Interviewer: The surface this binder covers is a stretch of loops and short helices near the N-terminus of a bacterial metalloregulation DNA-binding stress protein.

The target sequence is: MSNKKLTQSEVNDAHKLQTRSLTTPTDLTPKATKEVGAAMNAILADVFALYLKTKNFHWHVSGPHFRDYHLMLDEQGDQLFAMTDPIAERVRKIGGMTLRSISQISKMQRIKDNNAEFVEPLDMLAELCQDNQSLAAELRNAHVVCDENNDISTASLIENWIDETERRTWFLFEACRRAETSGH

The 72-residue minibinder starts as: QEYEVPEEAMDELEAYLAENYPEVLAAADGDEDALLDAALDYLLNEGDQVLIRYLLEHIFPYPFRQLEAERR

Here is the predicted structure of the unmutated complex.
């Protein structure tokens, strides 16, 4: 029963890996970093996907309520984009790595794309309403992971993001409400 | 010149790899002496920042302290 004796080659490799380290200081365990990082990267992928779909509908919306929907969706797109950096930076602050590319987003996103040539304006709002509801539910799931791993600061940010997401949901829902009876 | 990692730290590394990096453990083929080399080869070829952090925190302090002591 003996200690492991390192060869010079292993020592040289250890030094090489030290220069490749992106490790940041954290008192979270490697397990906590892995679990919270995975949950947050999945949220980040969803947020990027929802951002793009919101902008897609912002660009393509039409009809008698064009100005209201165009401006609302632009504002909601800005909110979604604004949360991307804080999400990615939390993963880095806890010692994790975050998404590097569109292909990684596409593999991880749970929000579905909509590539249809035409989408009715009210169907755009209803789809985004459902997507924001799904995002709020996934944020709650990520919050549980943070609690289980003692990542209090990430949990605190998620609480604010849940409120913002539910506000987007509410605005989308009310804009759809009885809009089909317009014109009286 | 060779530097040492305690047997206890190597046992913990084996358990960690079994849970989190079974392909690396398999590459060592049950040889405890090959375990660290398998992890180093994996990292140099594939890269994995979480495993690099583990080695820096739990394995590499031992040889790096020994190197520092020699230069004093």
């Amino acid at each position: 029963m003996s200690n492991k004796k390192l060869t010079q080659s292993e020592v040289n490799d250890a030094h090489k890996l030290q220069t490749r380290s992106l490790t940041t200081p954290t008192d979270l365990t490697p397990k906590a970093t892995k679990e919270v990082g995975a949950a947050m990267n999945a949220i980040l992928a969803d947020v990027f996907a929802l951002y793009l779909k919101t902008k897609n509908f912002h660009w393509h919306v039409s009809g008698p309520h064009f100005r209201d929907y165009h401006l609302m969706l632009d504002e909601q797109g800005d909110q979604l984009f604004a949360m991307t950096d804080p999400i990615a930076e939390r993963v880095r602050k806890i010692g994790g790595m975050t998404l590097r590319s569109i292909s990684q987003i596409s593999k991880m996103q749970r929000i579905k794309d909509n590539n249809a040539e035409f989408v009715e304006p009210l169907d755009m709002l209803a789809e985004l309403c459902q997507d924001n509801q799904s995002l709020a539910a996934e944020l709650r799931n990520a919050h549980v992971v943070c609690d289980e791993n003692n990542d209090i600061s990430t949990a605190s940010l998620i609480e604010n993001w849940i409120d913002e997401t539910e506000r987007r949901t509410w605005f989308l829902f009310e804009a759809c409400r009885r809009a089909e009876t317009s014109g009286h | 010149q060779e530097y040492e990692v305690p047997e206890e730290a190597m046992d913990e590394l084996e358990a960690y790899l079994a849970e989190n990096y079974p392909e690396v453990l398999a590459a060592a083929d049950g040889d405890e002496d090959a375990l660290l080399d398998a992890a180093l080869d994996y990292l140099l070829n594939e890269g994995d920042q979480v495993l690099i952090r583990y080695l820096l925190e739990h394995i590499f302090p031992y040889p790096f302290r020994q190197l520092e002591a020699e230069r004093r």

How is each variant judged?

Designer: Against the parent sequence, meaning the best design so far. Structures and outcomes alike come from computation, not from measurement.

Interviewer: What happens with Q49M?

Designer: Binder Gln49, in helix 4, hydrogen-bonds to the backbone of target Arg20 and Leu22. With methionine, predicted binding is weaker, and the binder has no reliable placement. Methionine is similar in size but lacks the amide, so losing those bonds is the likely cause.

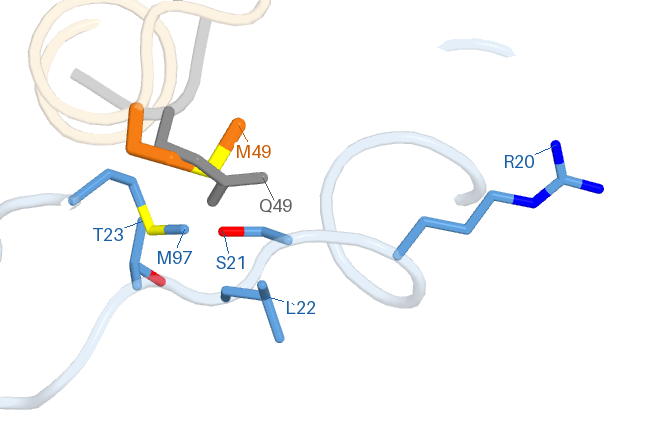
Q49M beside target Arg20, Leu22 and Met97, with the old side chain gray, the new one orange and target residues blue. The close-ups each come from a single predicted structure, whose polar contacts are dashed; the text follows the consensus of the predictions, so the two can differ.

Interviewer: And Y3T+L40K?

Designer: Binder Tyr3, in the opening loop, pairs its backbone with target Leu6 and touches Val11. Binder Leu40, in helix 3, lies against target Glu10 and Asp13. This variant is predicted to bind more weakly. Its position is uncertain, and the pair alone cannot tell us which substitution is responsible.

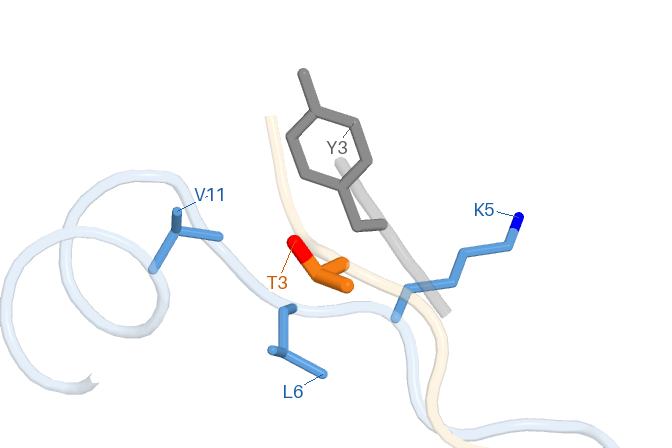
Y3T, overlaid on the parent's pose, near target Lys5, Leu6 and Val11.

Interviewer: What about L40K alone?

Designer: It replaces the same leucine beside target Glu10 and Asp13, and predicted binding is again weaker, with no dependable pose. Lysine might seem suited to two acidic neighbors, so the contacts don't explain this. L40K could account for the previous result without Y3T.

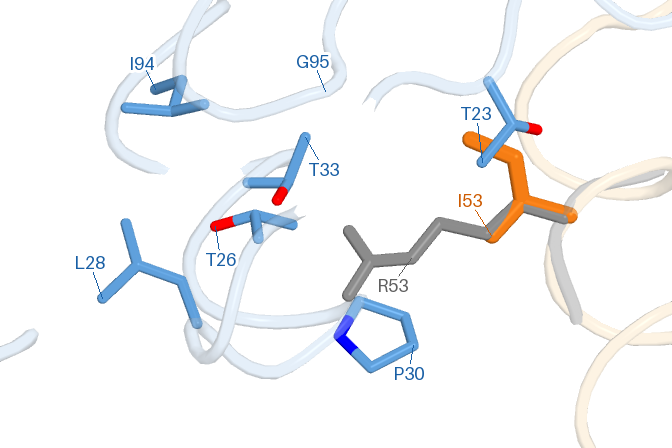
R53I, overlaid on the parent's pose, near target Thr23, Leu28, Pro30 and Thr33.

Interviewer: We have taken L40K ahead of its turn: R53I comes just before it, from the same parent sequence. How does that fare?

Designer: Binder Arg53, in helix 4, touches target Thr23 and Pro30 and hydrogen-bonds to Thr33 and the Leu28 backbone. Isoleucine weakens predicted binding and leaves the complex uncertain. A short, nonpolar branch probably cannot replace arginine's reach and hydrogen bonds. After R53I and then L40K, the starting design remains the parent sequence.

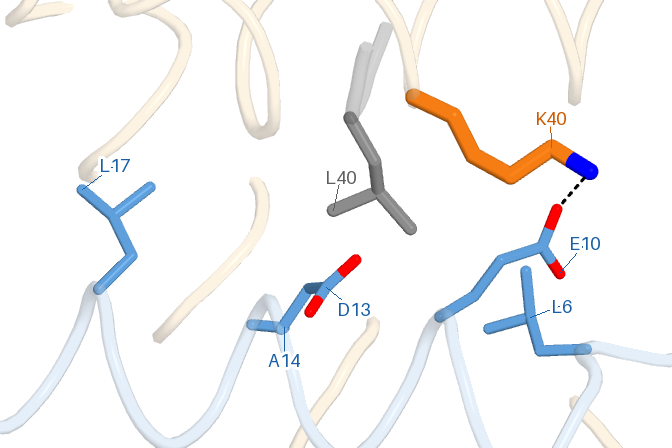
L40K beside target Glu10, Asp13 and Leu17.

Interviewer: What does L67F do?

Designer: Binder Leu67, late in helix 4, rests against target His15. Predicted binding is stronger with phenylalanine, which is carried forward. The ring meets target Thr23 in this model, suggesting that its broader surface allows a different fit.

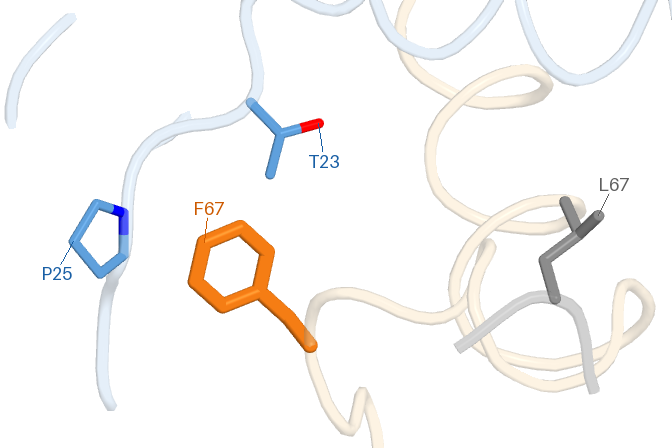
L67F near target Thr23 and Pro25, with the old binder overlaid on the new pose.

Interviewer: How about Y16F+L43A+P63Y?

Designer: Binder Tyr16, in helix 1, has no consistent contact. Binder Leu43, in helix 3, touches target Leu17, and binder Pro63, in helix 4, makes a backbone hydrogen bond to target Gln18. The variant shows stronger predicted binding and becomes the parent sequence.

The new Phe16 meets target Pro30 and Lys31, while Ala43 only grazes target Leu17. The new Tyr63 lies against target Leu6, Val11, Ala14 and His15, hydrogen-bonding to that histidine. The added aromatic packing plausibly helps, though no substitution is isolated.

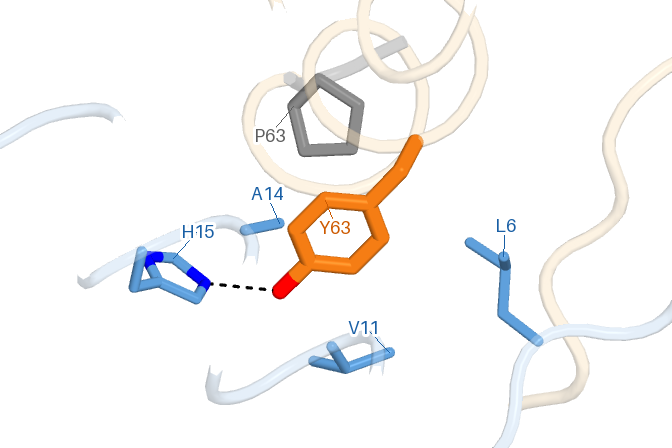
P63Y among target Leu6, Val11, Ala14 and His15, with the old binder overlaid on the new pose.

Interviewer: What follows from P6E+E7Y+L44V?

Designer: Binder Pro6 just brushes target Asn3, and binder Glu7, starting helix 1, hydrogen-bonds with target Met1 and Asn3. Binder Leu44, in helix 3, covers target Asp13, Lys16, Leu17 and Arg20. Predicted binding is much weaker.

The new Glu6 remains peripheral, Tyr7 loses the bond to target Met1, and Val44 trades packing against target Arg20 for a backbone hydrogen bond. The lost bond and valine's shorter reach may both contribute.

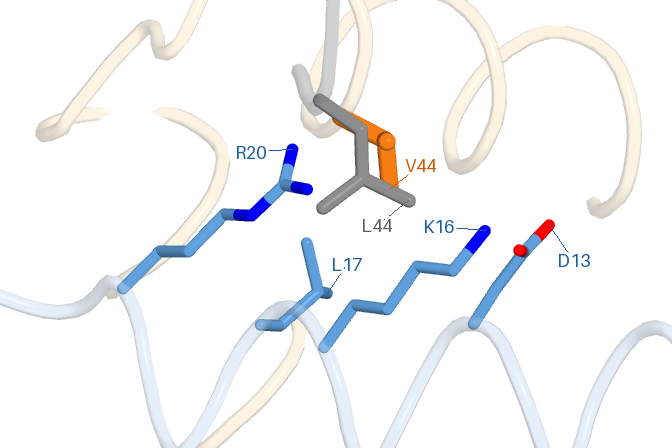
L44V beside target Asp13, Lys16, Leu17 and Arg20.

Interviewer: And E7Y+Y21F+L36Y?

Designer: Besides Glu7, with its bond to target Met1, this changes binder Tyr21, a loop residue against target Lys34, and binder Leu36, in helix 3 against target Glu10. Binding is predicted to be far weaker, with no trustworthy arrangement. E7Y is common to both large losses, which makes it a suspect, but it never appears alone.

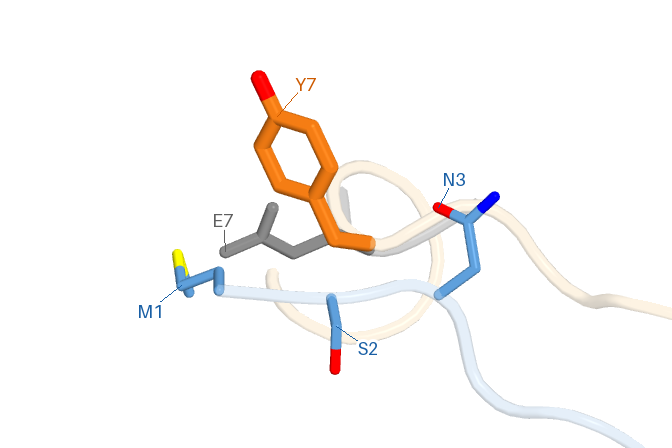
E7Y near target Met1, Ser2 and Asn3.

Interviewer: What about Y3S+E4Y+P6L?

Designer: All three lie in the binder's opening loop, where Tyr3 pairs with target Leu6, Glu4 hydrogen-bonds to target Asn3, and Pro6 sits at the edge. Predicted binding becomes much weaker, and new contacts cannot be assigned. Backbone pairing may depend on these side chains holding the loop in shape.

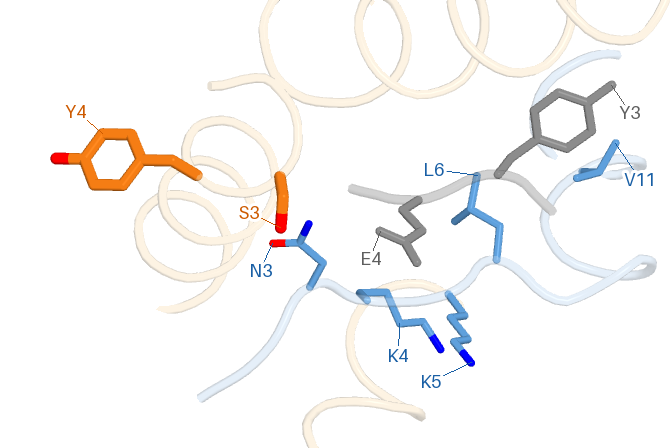
Y3S+E4Y, overlaid on the parent's pose, along target Asn3, Lys4, Lys5 and Leu6.

Interviewer: How does N20V+L40Q fare?

Designer: Binder Asn20, in helix 1, touches target Lys31 and Lys34, while binder Leu40 now meets target Glu10, Asp13 and Leu17. The pair strengthens predicted binding, and both are kept.

The new Val20 retains both lysine contacts and adds a backbone hydrogen bond to target Lys34. The new Gln40 bonds to the backbone of target Glu10. A neutral amide may fit where lysine does not, although the valine could also explain the gain.

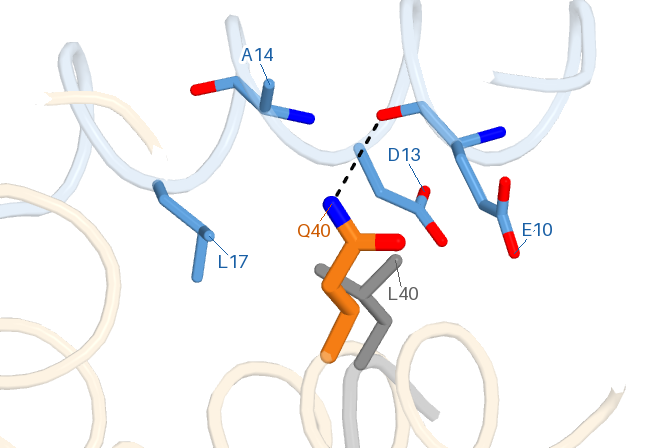
L40Q beside target Glu10, Asp13, Ala14 and Leu17.

Interviewer: And E19L+Y21W+L55M?

Designer: Binder Glu19, Tyr21 and Leu55 touch target Lys31, Lys34 and Leu17, respectively. The result is far weaker predicted binding, without a convincing pose. Removing an acid near lysines or crowding the loop with tryptophan might be costly, but the cause is unresolved.

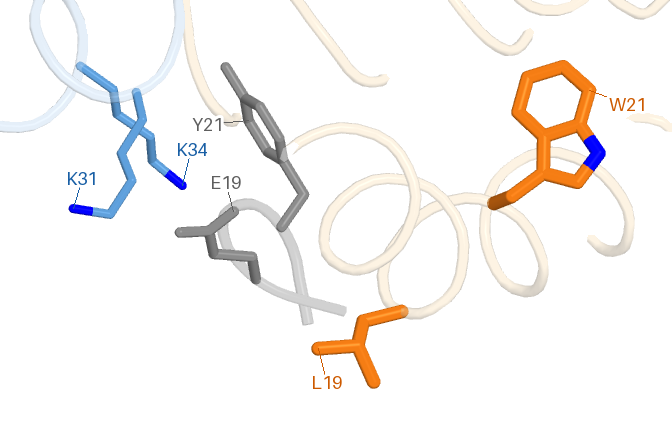
E19L+Y21W, overlaid on the parent's pose, near target Lys31 and Lys34.

Interviewer: What happens with R53W+L56V?

Designer: Binder Arg53 still bonds to the backbone of target Leu28, and binder Leu56, a turn along helix 4, contacts target Leu17 and Gln18. Predicted binding is much weaker. Tryptophan stays against target Thr23 and Pro30 but loses the hydrogen bond, and valine no longer reaches target Gln18. Either loss could matter.

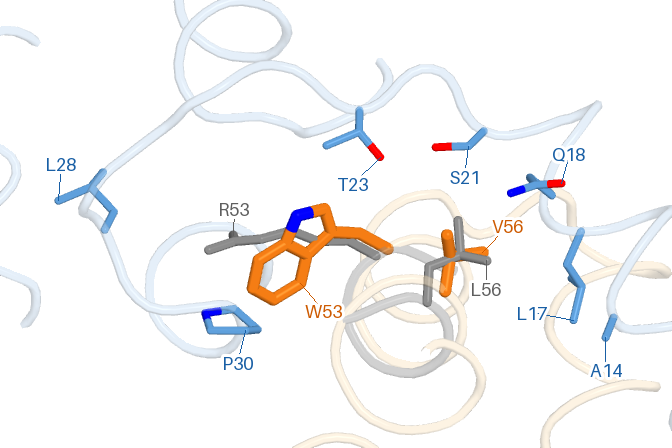
R53W+L56V near target Leu17, Gln18, Thr23, Leu28 and Pro30.

Interviewer: How about E7R+A39V+R53K?

Designer: Binder Glu7 contacts target Met1 and Asn3, binder Ala39 in helix 3 has no regular target partner, and binder Arg53 holds the target's Leu28 backbone. Predicted binding is stronger, making this the parent sequence.

The new Arg7 bonds to the backbone of target Met1, and Lys53 to that of target Thr24, while Val39 stays out of contact. Elsewhere, binder Glu23 gains a salt bridge with target Lys34. Unlike isoleucine or tryptophan, lysine preserves a flexible, charged donor at position 53, which may be why it is tolerated. No single substitution can take the credit.

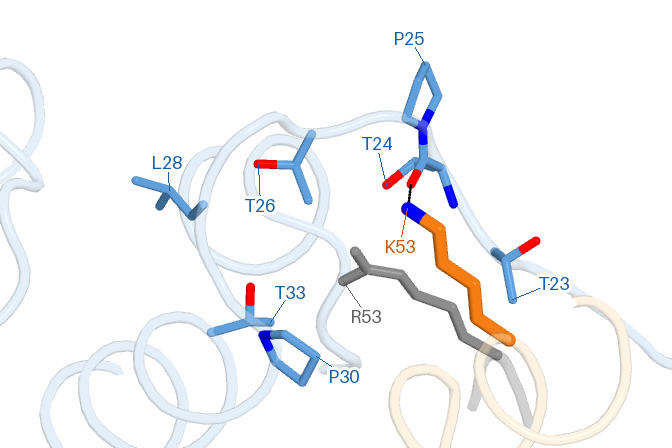
R53K near target Thr23, Thr24, Leu28 and Pro30.

Interviewer: What does V20E+Q49V+K53S do?

Designer: Binder Val20 meets target Lys31 and Lys34. Binder Gln49 now bonds to the backbone of target Leu22 and Thr23, and binder Lys53 to that of target Thr24. This variant is predicted to bind far more weakly.

The new Val49 and Ser53 keep some packing but lose those hydrogen bonds. The new Glu20 approaches target Glu35, and the salt bridge to target Lys34 disappears. Lost bonds and charge repulsion are both plausible causes.

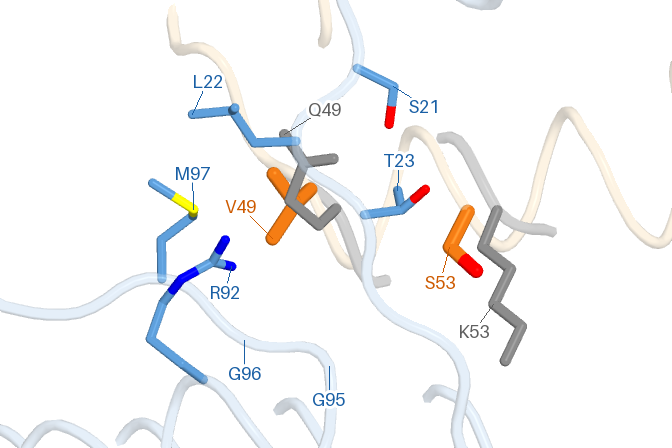
Q49V+K53S near target Leu22, Thr23, Gly96 and Met97.

Interviewer: And M10E+E46T+Q49L?

Designer: Binder Met10, in helix 1, leans on target Lys4, binder Glu46 in helix 3 has no stable contact, and binder Gln49 makes the bonds just described. Predicted binding is much weaker, and the docking is uncertain. Leucine, like methionine and valine, lacks glutamine's amide, though the other substitutions may contribute.

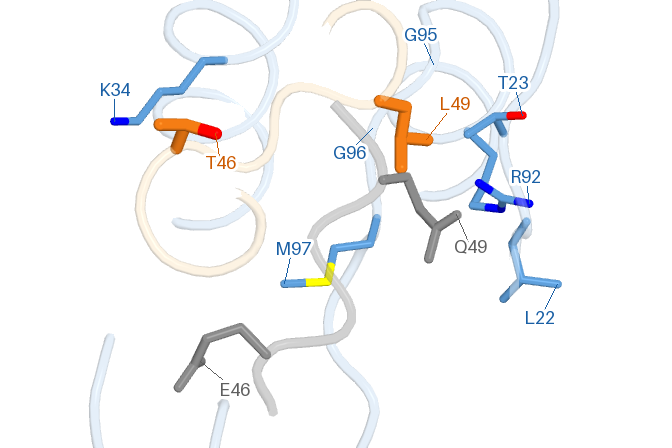
Q49L+E46T, overlaid on the parent's pose, near target Leu22, Thr23, Lys34 and Met97.

Interviewer: Which design is best overall?

Designer: The one carrying E7R+Y16F+N20V+A39V+L40Q+L43A+R53K+P63Y+L67F. Its predicted binding is far stronger than the starting design's, and its interface is modelled with confidence.

Its sequence is: QEYEVPREAMDELEAFLAEVYPEVLAAADGDEDALLDAVQDYALNEGDQVLIKYLLEHIFPYYFRQFEAERR

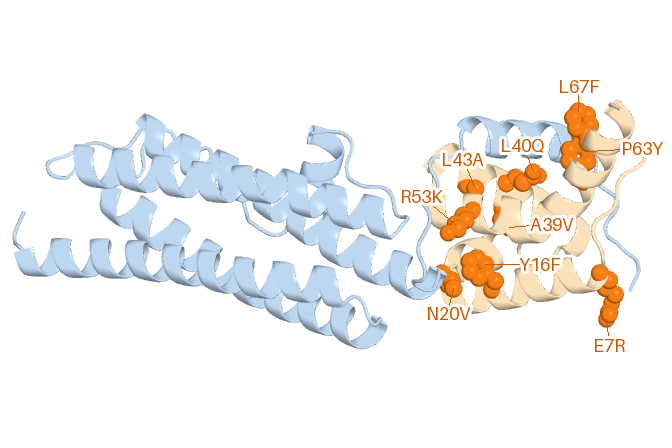
The final complex, with the target pale blue, the binder pale orange and side chains that differ from the start as orange spheres.

Interviewer: So what does this target want from a binder?

Designer: The predictions favor hydrogen bonds to its exposed backbone. The best-supported binder positions are 49, where glutamine is preferred, and 53, which suits lysine or arginine. Binder Tyr3 and Val5 also pair with the backbone of target Leu6 and Lys4, and binder Arg7 reaches target Met1.

Around target Ala14, His15 and Leu17, they favor sizable hydrophobic and aromatic side chains: binder Leu44, Leu56, Phe60, Tyr63, Phe64 and Phe67. Only Phe67 has an individually isolated benefit. Binder Gln40 fits beside acidic target Glu10 and Asp13, while binder Phe16, Val20, Tyr21 and Glu23 cover target Pro30, Lys31 and Lys34.

The predictions argue against nonpolar replacements at binder positions 49 and 53, and against lysine at 40. Less certainly, since these changes come in groups, they also disfavor tyrosine at 7, an acid at 20, shorter side chains at 44 and 56, and reworking the opening loop.